Designing an antibody against the phage Mu tail tube protein

The target is the tail tube protein of Escherichia phage Mu: AGNQRQGVAFIRVNGMELESMEGASFTPSGITREEVTGSRVYGWKGKPRAAKVECKIPGGGPIGLDEIIDWENITVEFQADTGETWMLANAWQADEPKNDGGEISLVLMAKQSKRIA

The starting binder is an antibody Fv: VH: QVQLQQSGPRLVRPSQTLSLTCAISGDSVDNLYVSWSWIRQSPSRGLEWLGRTYYYSRWKNDYAVSVKSRITVNPDTSRNQFTLQLNSVTPEDTALYYCARQSNRLAEAYFAYWGQGTLVTVSS VL: QSALTQPASVSGSPGQSITISCTGTSSDIGGYNSITWYQQHPDKAPKVLLYYVSRRASGVSSRFSGSKSGNTASLTISGLQAEDQADYHCSSEASGGRYVFGGGTKLTVL

Structure prediction before any mutation:
């Protein structure tokens, strides 16, 4: 991407590129497979996993808590530093947002993620 | 009251650069809660978003794929305006050009304020 | 070609309901709720009717409603009136920070 920095992921919320203060993390949606055991190995069972993007943004920038409270059906794009881009449609802000010491921690979740590039 | 006033030439020859200016009153081009776009309209293509500029920690641009190799949208904070430059024009670039402002809040990416429009003809 | 597909024209009689479709992809209509419908009368700039799929802009009649399913958004105009005769454009945010319009639909009120 045109503004890619080495080792930096890019996050967009409804088209706007965020200014993340720390490295973001992304967990794609899917099935977490867990081994089912007892007296022998029986196989595995699936546990659904929501997609998740975690990051911190500056408090006092253009995105404040009053806007974040309304983030219930947003679209998140996560572009990994490796170049792939993921979309989280109908995402929501999962935790109680706080402006703590000049930072706002964001946990953005969606039922599904989709690689779009 | 937000008003967008366009200026620029109405006739441009093929292979030249189309340059238009949008002067802003009642708002600032570096307003953090909006973005500034160029949109054109022709009978054959309808409305076509070309690109935008906005300020969020730094100046950012997004451009339509169809024009990305030829377009530049620049803010000018000293004159409170933004410009369109579209290089290497052809007759297919003939259109009514609008500048427009959209809100970035609440995922409301729509255009409430439009300039008066400038009909630009590309021909010899 | 426009990024979003709309019928070129639609018609209806006063008092009827009509629906205009707008079909895109998972990278625009399917993936974004920032979907806006504009009304445009001759020689005027477009005016916002609905945004965020179904929210009405200030002063817009409740006769205008919107929805989406999958990659298709819909504008419905109930109780059709003569002044509804205009061009209607759908639009959406799209991946990569882009914005796309449909090709437009001419509504004729007979």
């Amino acid at each position: 991407a045109g503004n890619q920095r080495q080792g930096v992921a890019f996050i967009r919320v409804n088209g706007m590129e965020l200014e993340s203060m720390e490295g973001a993390s992304f967990t794609p949606s899917g099935i977490t497979r867990e081994e089912v055991t007892g007296s022998r190995v029986y196989g595995w069972k699936g546990k659904p996993r929501a997609a998740k993007v975690e990051c911190k943004i500056p408090g006092g920038g253009p995105i404040g808590l009053d806007e974040i409270i309304d983030w219930e059906n947003i679209t998140v794009e996560f572009q990994a530093d490796t170049g792939e881009t993921w979309m989280l449609a109908n995402a929501w802000q999962a935790d109680e947002p706080k402006n703590d010491g000049g930072e706002i921690s964001l946990v953005l979740m969606a039922k599904q993620s989709k690689r779009i590039a | 009251q937000v008003q967008l006033q366009q200026s620029g030439p109405r006739l441009v020859r093929p292979s030249q650069t189309l340059s238009l200016t949008c002067a802003i009153s009642g708002d600032s081009v570096d307003n953090l809660y909006v973005s500034w776009s160029w949109i054109r309209q022709s009978p054959s293509r309808g409305l076509e978003w070309l690109g935008r500029t906005y300020y969020y920690s730094r100046w950012k641009n997004d451009y339509a794929v169809s024009v990305k190799s030829r377009i530049t949208v620049n803010p000018d904070t000293s004159r409170n305006q933004f410009t369109l430059q579209l290089n290497s024009v052809t007759p297919e670039d003939t259109a009514l050009y609008y500048c427009a402002r959209q809100s970035n809040r609440l995922a409301e990416a729509y255009f409430a304020y439009w300039g008066q429009g400038t009909l630009v003809t590309v021909s010899s | 070609q426009s990024a979003l597909t709309q019928p070129a024209s639609v018609s209806g009689s006063p008092g009827q309901s009509i629906t205009i479709s707008c079909t895109g992809t998972s990278s625009d209509i399917g993936g974004y709720n920032s979907i806006t419908w504009y009304q445009q009368h001759p020689d005027k700039a477009p005016k916002v009717l609905l945004y965020y799929v179904s929210r009405r802009a200030s002063g817009v009649s409740s006769r205008f409603s919107g929805s989406k399913s999958g990659n298709t958004a819909s504008l419905t105009i109930s109780g059709l009136q003569a002044e509804d005769q205009a061009d209607y454009h759908c639009s959406s945010e799209a991946s990569g920070g882009r914005y796309v319009f449909g090709g437009g639909t001419k509504l004729t009120v007979l």

Heavy and light chain residues carry the prefixes H: and L:, and target residues have none. Numbering runs sequentially along each chain, without an antibody scheme. Every structure and binding effect here is a computational prediction, and nothing is measured in the lab.

The heavy chain covers two target loops, Met16 to Glu19 and Pro62 to Ile63, which mix hydrophobic side chains, acidic groups and exposed backbone. It also reaches Asp66 on a helix. The light chain meets a largely polar surface that includes Asn73, Thr75, Glu77 and Asn90. Each mutant is built on and compared with the baseline, meaning the best design so far.

1. Against the target, the H:Tyr56 to Ile form is predicted to perform far worse than the baseline. The tyrosine, in CDR-H2, spans both target loops, resting against Met16, Glu17, Leu18, Pro62 and Ile63. Isoleucine is shorter and branched, and may be unable to cover that surface. The mutant has no reliable placement on the target, so its contacts cannot be read.

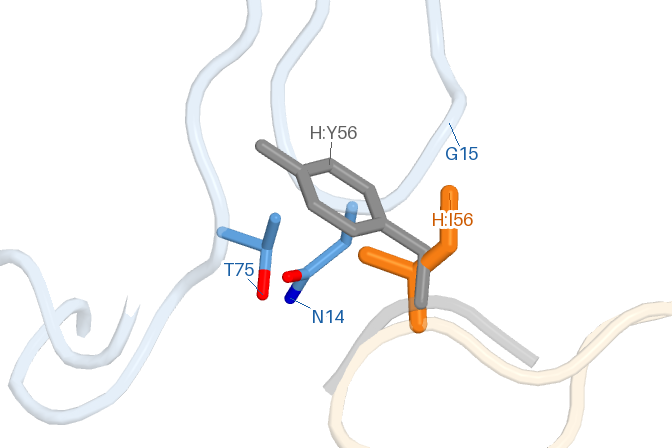
H:Tyr56 to Ile, with the old binder overlaid on the new pose, the old side chain gray, the new one orange, and target Asn14, Gly15 and Thr75 blue. In every panel, a dashed line is a polar contact in that particular model; some don't hold up in repeat predictions, and the text doesn't count them.

2. Under H:Tyr56 to Lys, predicted binding is far worse. A positive charge might seem to suit Glu17 and Glu19, but the mutant settles into no trustworthy pose. Charge alone apparently cannot replace the ring's packing across the two loops.

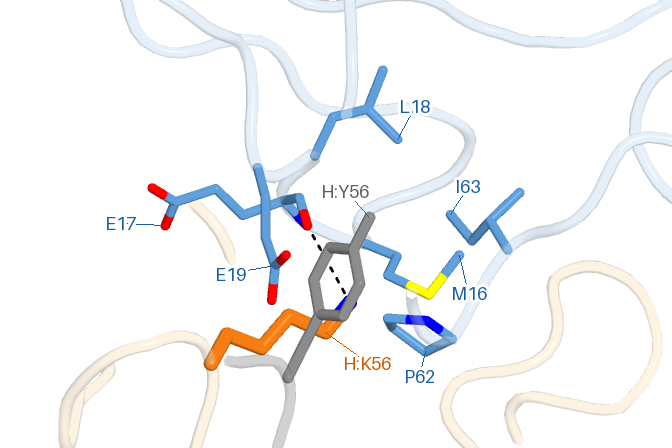
H:Tyr56 to Lys, with target Met16 through Glu19, Pro62 and Ile63.

3. It would seem that H:Arg105 to Lys leaves predicted affinity about where it was. This CDR-H3 arginine forms a salt bridge with Asp66, whereas the shorter lysine finds no lasting partner. The bridge from H:Arg58 to Glu19 also goes. The contacts do not explain why these losses cost so little, and the baseline keeps its arginine.

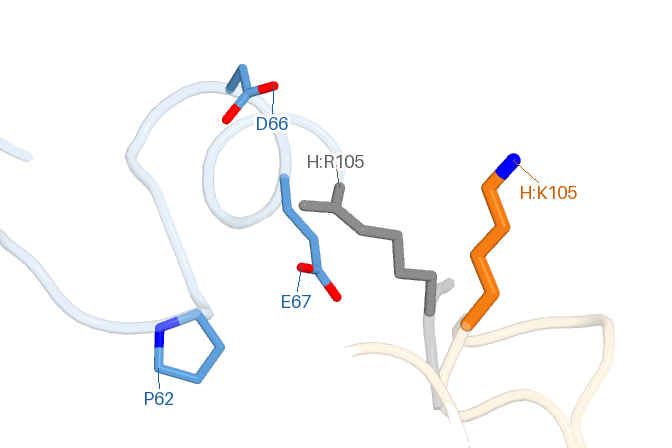
H:Arg105 to Lys, with target Pro62, Asp66 and Glu67.

4. The H:Tyr56 to Met form performs far worse than the baseline in the predictions. Methionine is hydrophobic and more adaptable than isoleucine, yet it too yields no dependable pose. It probably cannot match the broad face that tyrosine presents to Met16, Leu18 and Pro62, and it has no strong polar interaction to offer in exchange.

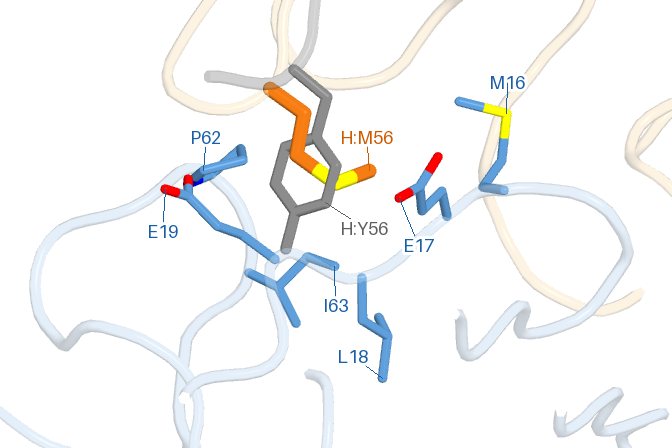
H:Tyr56 to Met, with target Met16 through Glu19, Pro62 and Ile63.

5. With L:Gly31 to Tyr, computed binding is far worse. The glycine, in CDR-L1, hydrogen bonds to Thr75 through its backbone. A large ring could obstruct that close approach or change the loop's shape, though the mutant's placement is too uncertain to say. The starting design remains the baseline.

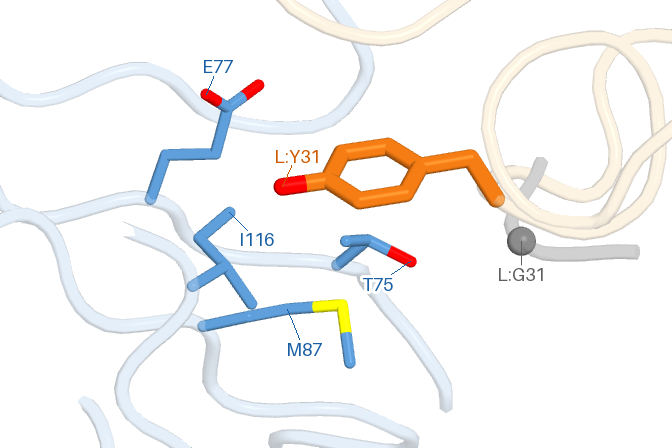
L:Gly31 to Tyr, with the old binder overlaid on the new pose and target Thr75, Glu77, Met87 and Ile116 drawn.

6. Together, H:Tyr56 to Arg and L:Ser54 to Asn appear to leave predicted affinity far higher. The arginine keeps the contact with Pro62 and trades the ring's other packing for a hydrogen bond to the Glu17 backbone. Its length and hydrogen-bonding tip plausibly suit this acidic loop. Nearby, H:Ser57 gains a hydrogen bond to Glu19 and H:Lys60 a salt bridge to Glu17, while H:Arg58 loses its bridges to both. Position L:54, in CDR-L2, has no stable contact before or after, which points toward the arginine, but neither substitution is tested alone. Both enter the baseline.

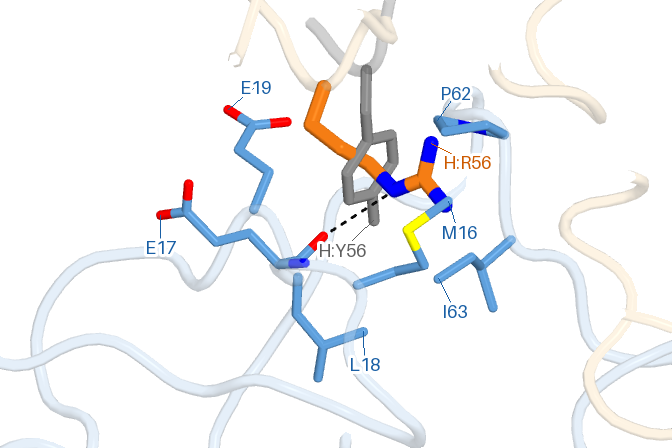
H:Tyr56 to Arg, with target Met16 through Glu19, Pro62 and Ile63.

7. Against the target, the H:Leu32 to Tyr form is expected to perform far worse than the new baseline. Either side chain at this CDR-H1 position lies against Pro62, but with tyrosine the pose shifts. H:Arg56 now touches Met16 and Ile63 and loses its bond to the Glu17 backbone. The larger ring seems to fit only at its neighbors' expense.

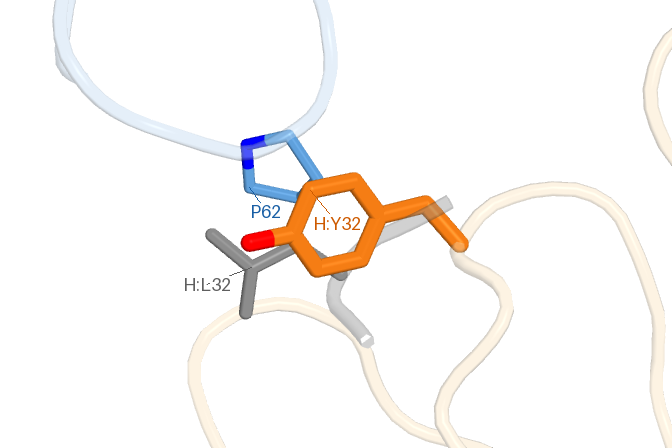
H:Leu32 to Tyr, with target Pro62.

8. Under L:Glu93 to Tyr, modelled binding is worse. The CDR-L3 glutamate rests on Asn14, while tyrosine reaches Gly15 and Met16 instead. H:Arg52 loses its hydrogen bond to the Gly15 backbone and its packing against Met16, which suggests that the ring competes for surface the heavy chain already uses.

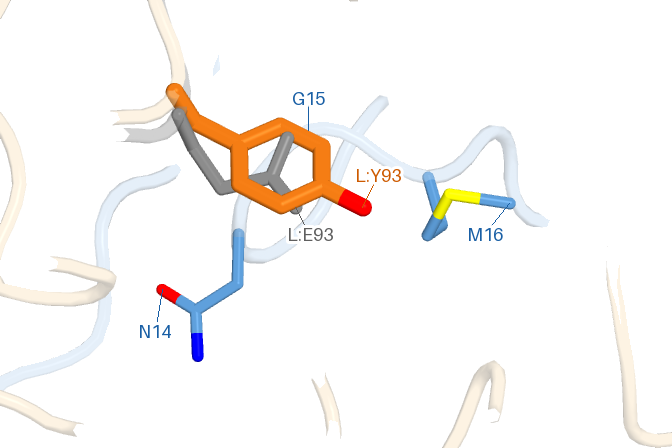
L:Glu93 to Tyr, with target Asn14, Gly15 and Met16.

9. It would seem that H:Leu106 to Thr with L:Gly97 to Asp leaves computed affinity roughly unchanged. The CDR-H3 leucine nestles among Val13, Asn14, Trp71 and Ile74. Threonine gives up Val13 but hydrogen bonds to Glu67 and Trp71, while its backbone bonds to Asn14 and Glu67. In CDR-L3, the glycine only grazes Arg12 and Gly15, and the aspartate holds no contact. The new bonds may be offset by losses such as the bond from L:Asn33 to Asn90, or the substitutions may cancel. Neither is kept.

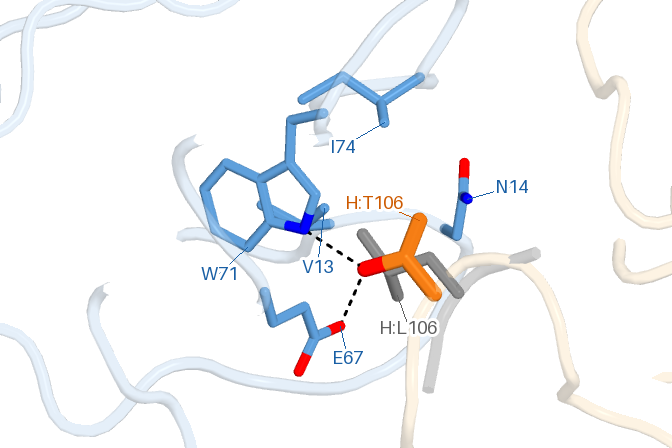
H:Leu106 to Thr, with target Val13, Asn14, Glu67, Trp71 and Ile74.

10. The L:Gly96 to Ala form is predicted to fare far worse than the baseline. The backbone hydrogen bond from this CDR-L3 position to Glu77 survives, but heavy chain contacts rearrange: H:Tyr54 trades the Glu17 backbone for Arg12, and H:Arg52 leaves Met16. Glycine may allow a loop shape that alanine resists, although the contacts do not clearly account for so large a drop.

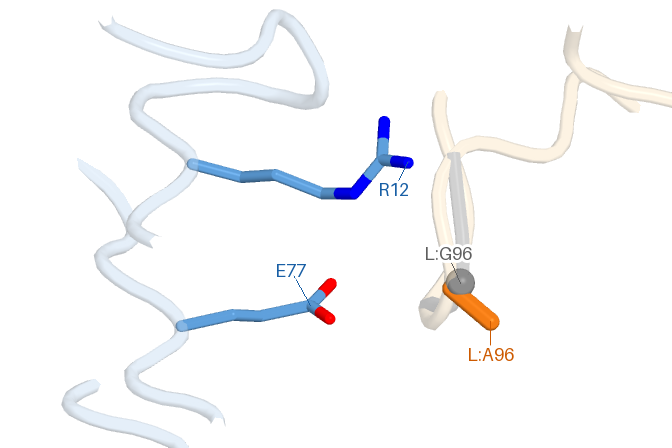
L:Gly96 to Ala, with target Arg12 and Glu77.

11. Under H:Ala109 to Gln, predicted binding is better. The CDR-H3 alanine makes no consistent contact, whereas glutamine lies against Asn14 and hydrogen bonds to its backbone. A longer, neutral polar side chain apparently gains enough here to outweigh the loss of two contacts, H:Arg52 with Met16 and the H:Ser57 side chain with Glu19. The substitution joins the baseline.

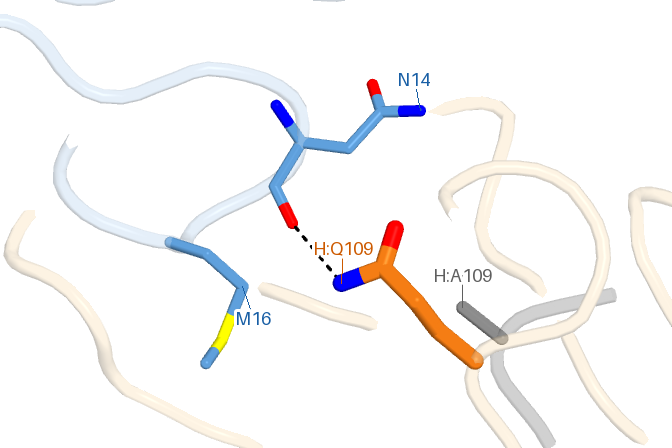
H:Ala109 to Gln, with target Asn14 and Met16.

12. H:Arg56 to Lys appears to leave modelled affinity lower. In this background lysine does hold a pose, keeping the Glu17 backbone bond and the Pro62 contact. It lacks arginine's packing against Glu17 and Glu19, however, and H:Arg105 loses its bridge to Asp66. Since the charge is the same, arginine's longer reach and flat guanidinium group probably matter.

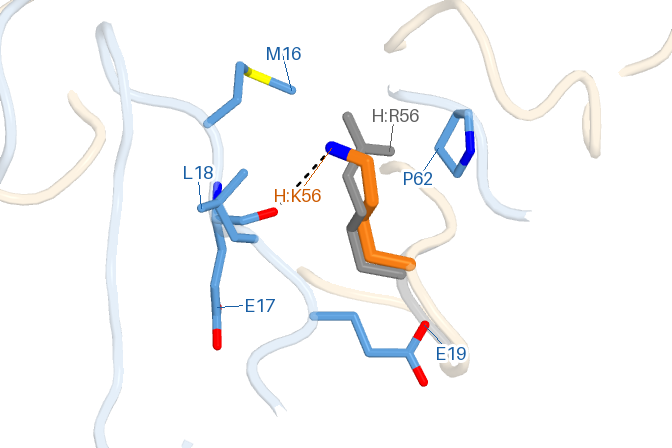
H:Arg56 to Lys, with target Met16 through Glu19 and Pro62.

13. The form carrying H:Tyr54 to Leu and L:Ser34 to Asn is computed to perform worse than the baseline. The CDR-H2 tyrosine leans on Met16 and hydrogen bonds to the Glu17 backbone. Leucine has no hydroxyl for that bond and only brushes Met16. In CDR-L1, serine's faint contact with Asn14 disappears with asparagine. The lost tyrosine looks the likelier cause, but this mutant cannot separate the two.

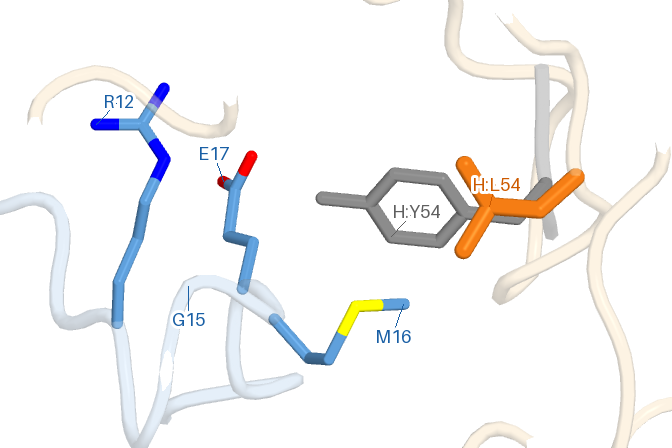
H:Tyr54 to Leu, with target Arg12, Gly15, Met16 and Glu17.

14. Under H:Arg56 to Leu plus H:Leu106 to Lys, expected binding is far worse, and no credible pose emerges. A leucine side chain cannot make arginine's hydrogen bond to the Glu17 backbone, and lysine brings a charge to a position that lay against Val13, Asn14 and Trp71. Either change, or both, could be responsible.

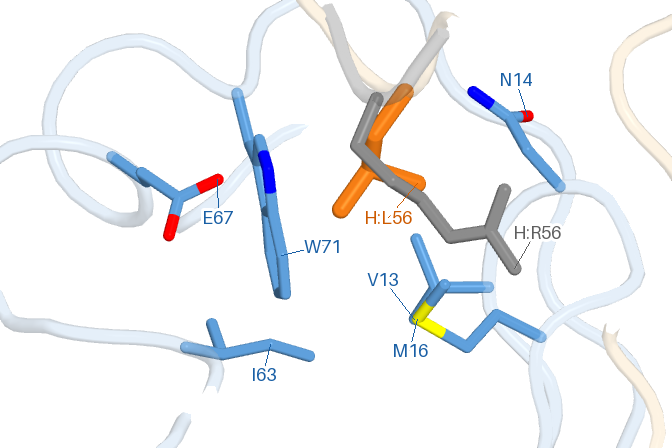
H:Arg56 to Leu, with the old binder overlaid on the new pose and target Val13, Asn14, Met16, Ile63, Glu67 and Trp71 drawn.

15. It would seem that H:Leu106 to Ala leaves predicted affinity higher. Alanine gives up packing against Val13 and Asn14 but still touches Trp71, and its backbone now hydrogen bonds to Asn14 as well as Glu67. Next door, H:Arg105 gains a salt bridge to Asp70, while H:Arg52 regains Met16 and the H:Ser57 side chain regains Glu19. The smaller residue may let CDR-H3 seat more closely. This substitution is kept.

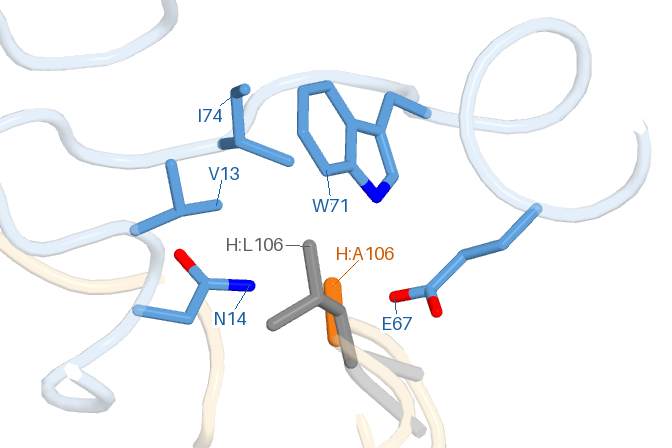
H:Leu106 to Ala, with target Val13, Asn14, Glu67, Trp71 and Ile74.

The best design overall combines H:Tyr56 to Arg, H:Leu106 to Ala, H:Ala109 to Gln and L:Ser54 to Asn. Its interface is modelled with confidence, and its predicted binding is far better than that of the starting antibody.

Its sequence is: VH: QVQLQQSGPRLVRPSQTLSLTCAISGDSVDNLYVSWSWIRQSPSRGLEWLGRTYYRSRWKNDYAVSVKSRITVNPDTSRNQFTLQLNSVTPEDTALYYCARQSNRAAEQYFAYWGQGTLVTVSS VL: QSALTQPASVSGSPGQSITISCTGTSSDIGGYNSITWYQQHPDKAPKVLLYYVNRRASGVSSRFSGSKSGNTASLTISGLQAEDQADYHCSSEASGGRYVFGGGTKLTVL

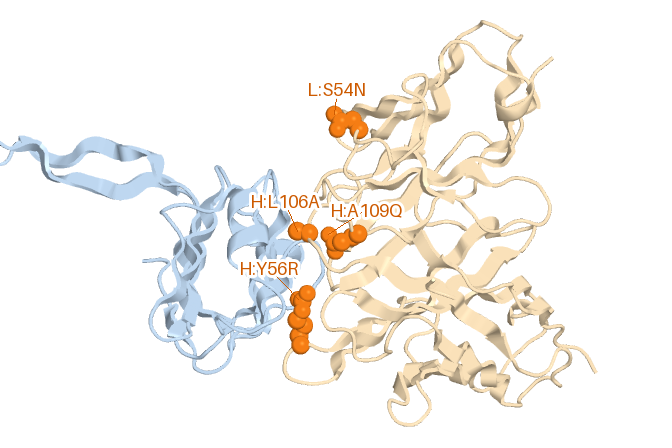
The final complex, with the target pale blue, the binder pale orange and the substituted side chains as orange spheres.

Against this target, the predictions favor hydrogen bonds to the exposed backbone of the loop from Asn14 to Glu19. H:Gln109 reaches Asn14, H:Arg52 reaches Gly15, and H:Tyr54 and H:Arg56 both reach Glu17, all with long side chains that end in a donor. At H:106 they favor a small residue that touches Trp71 while its backbone does the bonding. H:Arg105 pairs with Asp66 and Asp70, although lysine is tolerated there in the starting design. On the light chain, the backbones of L:Gly31 and L:Gly96 hold Thr75 and Glu77, and both positions are best left as glycine on this evidence.

The predictions disfavor tyrosine at H:32, L:31 and L:93, and even one added methyl at L:96. At H:56 they disfavor aliphatic side chains, and lysine falls short of arginine despite sharing its charge.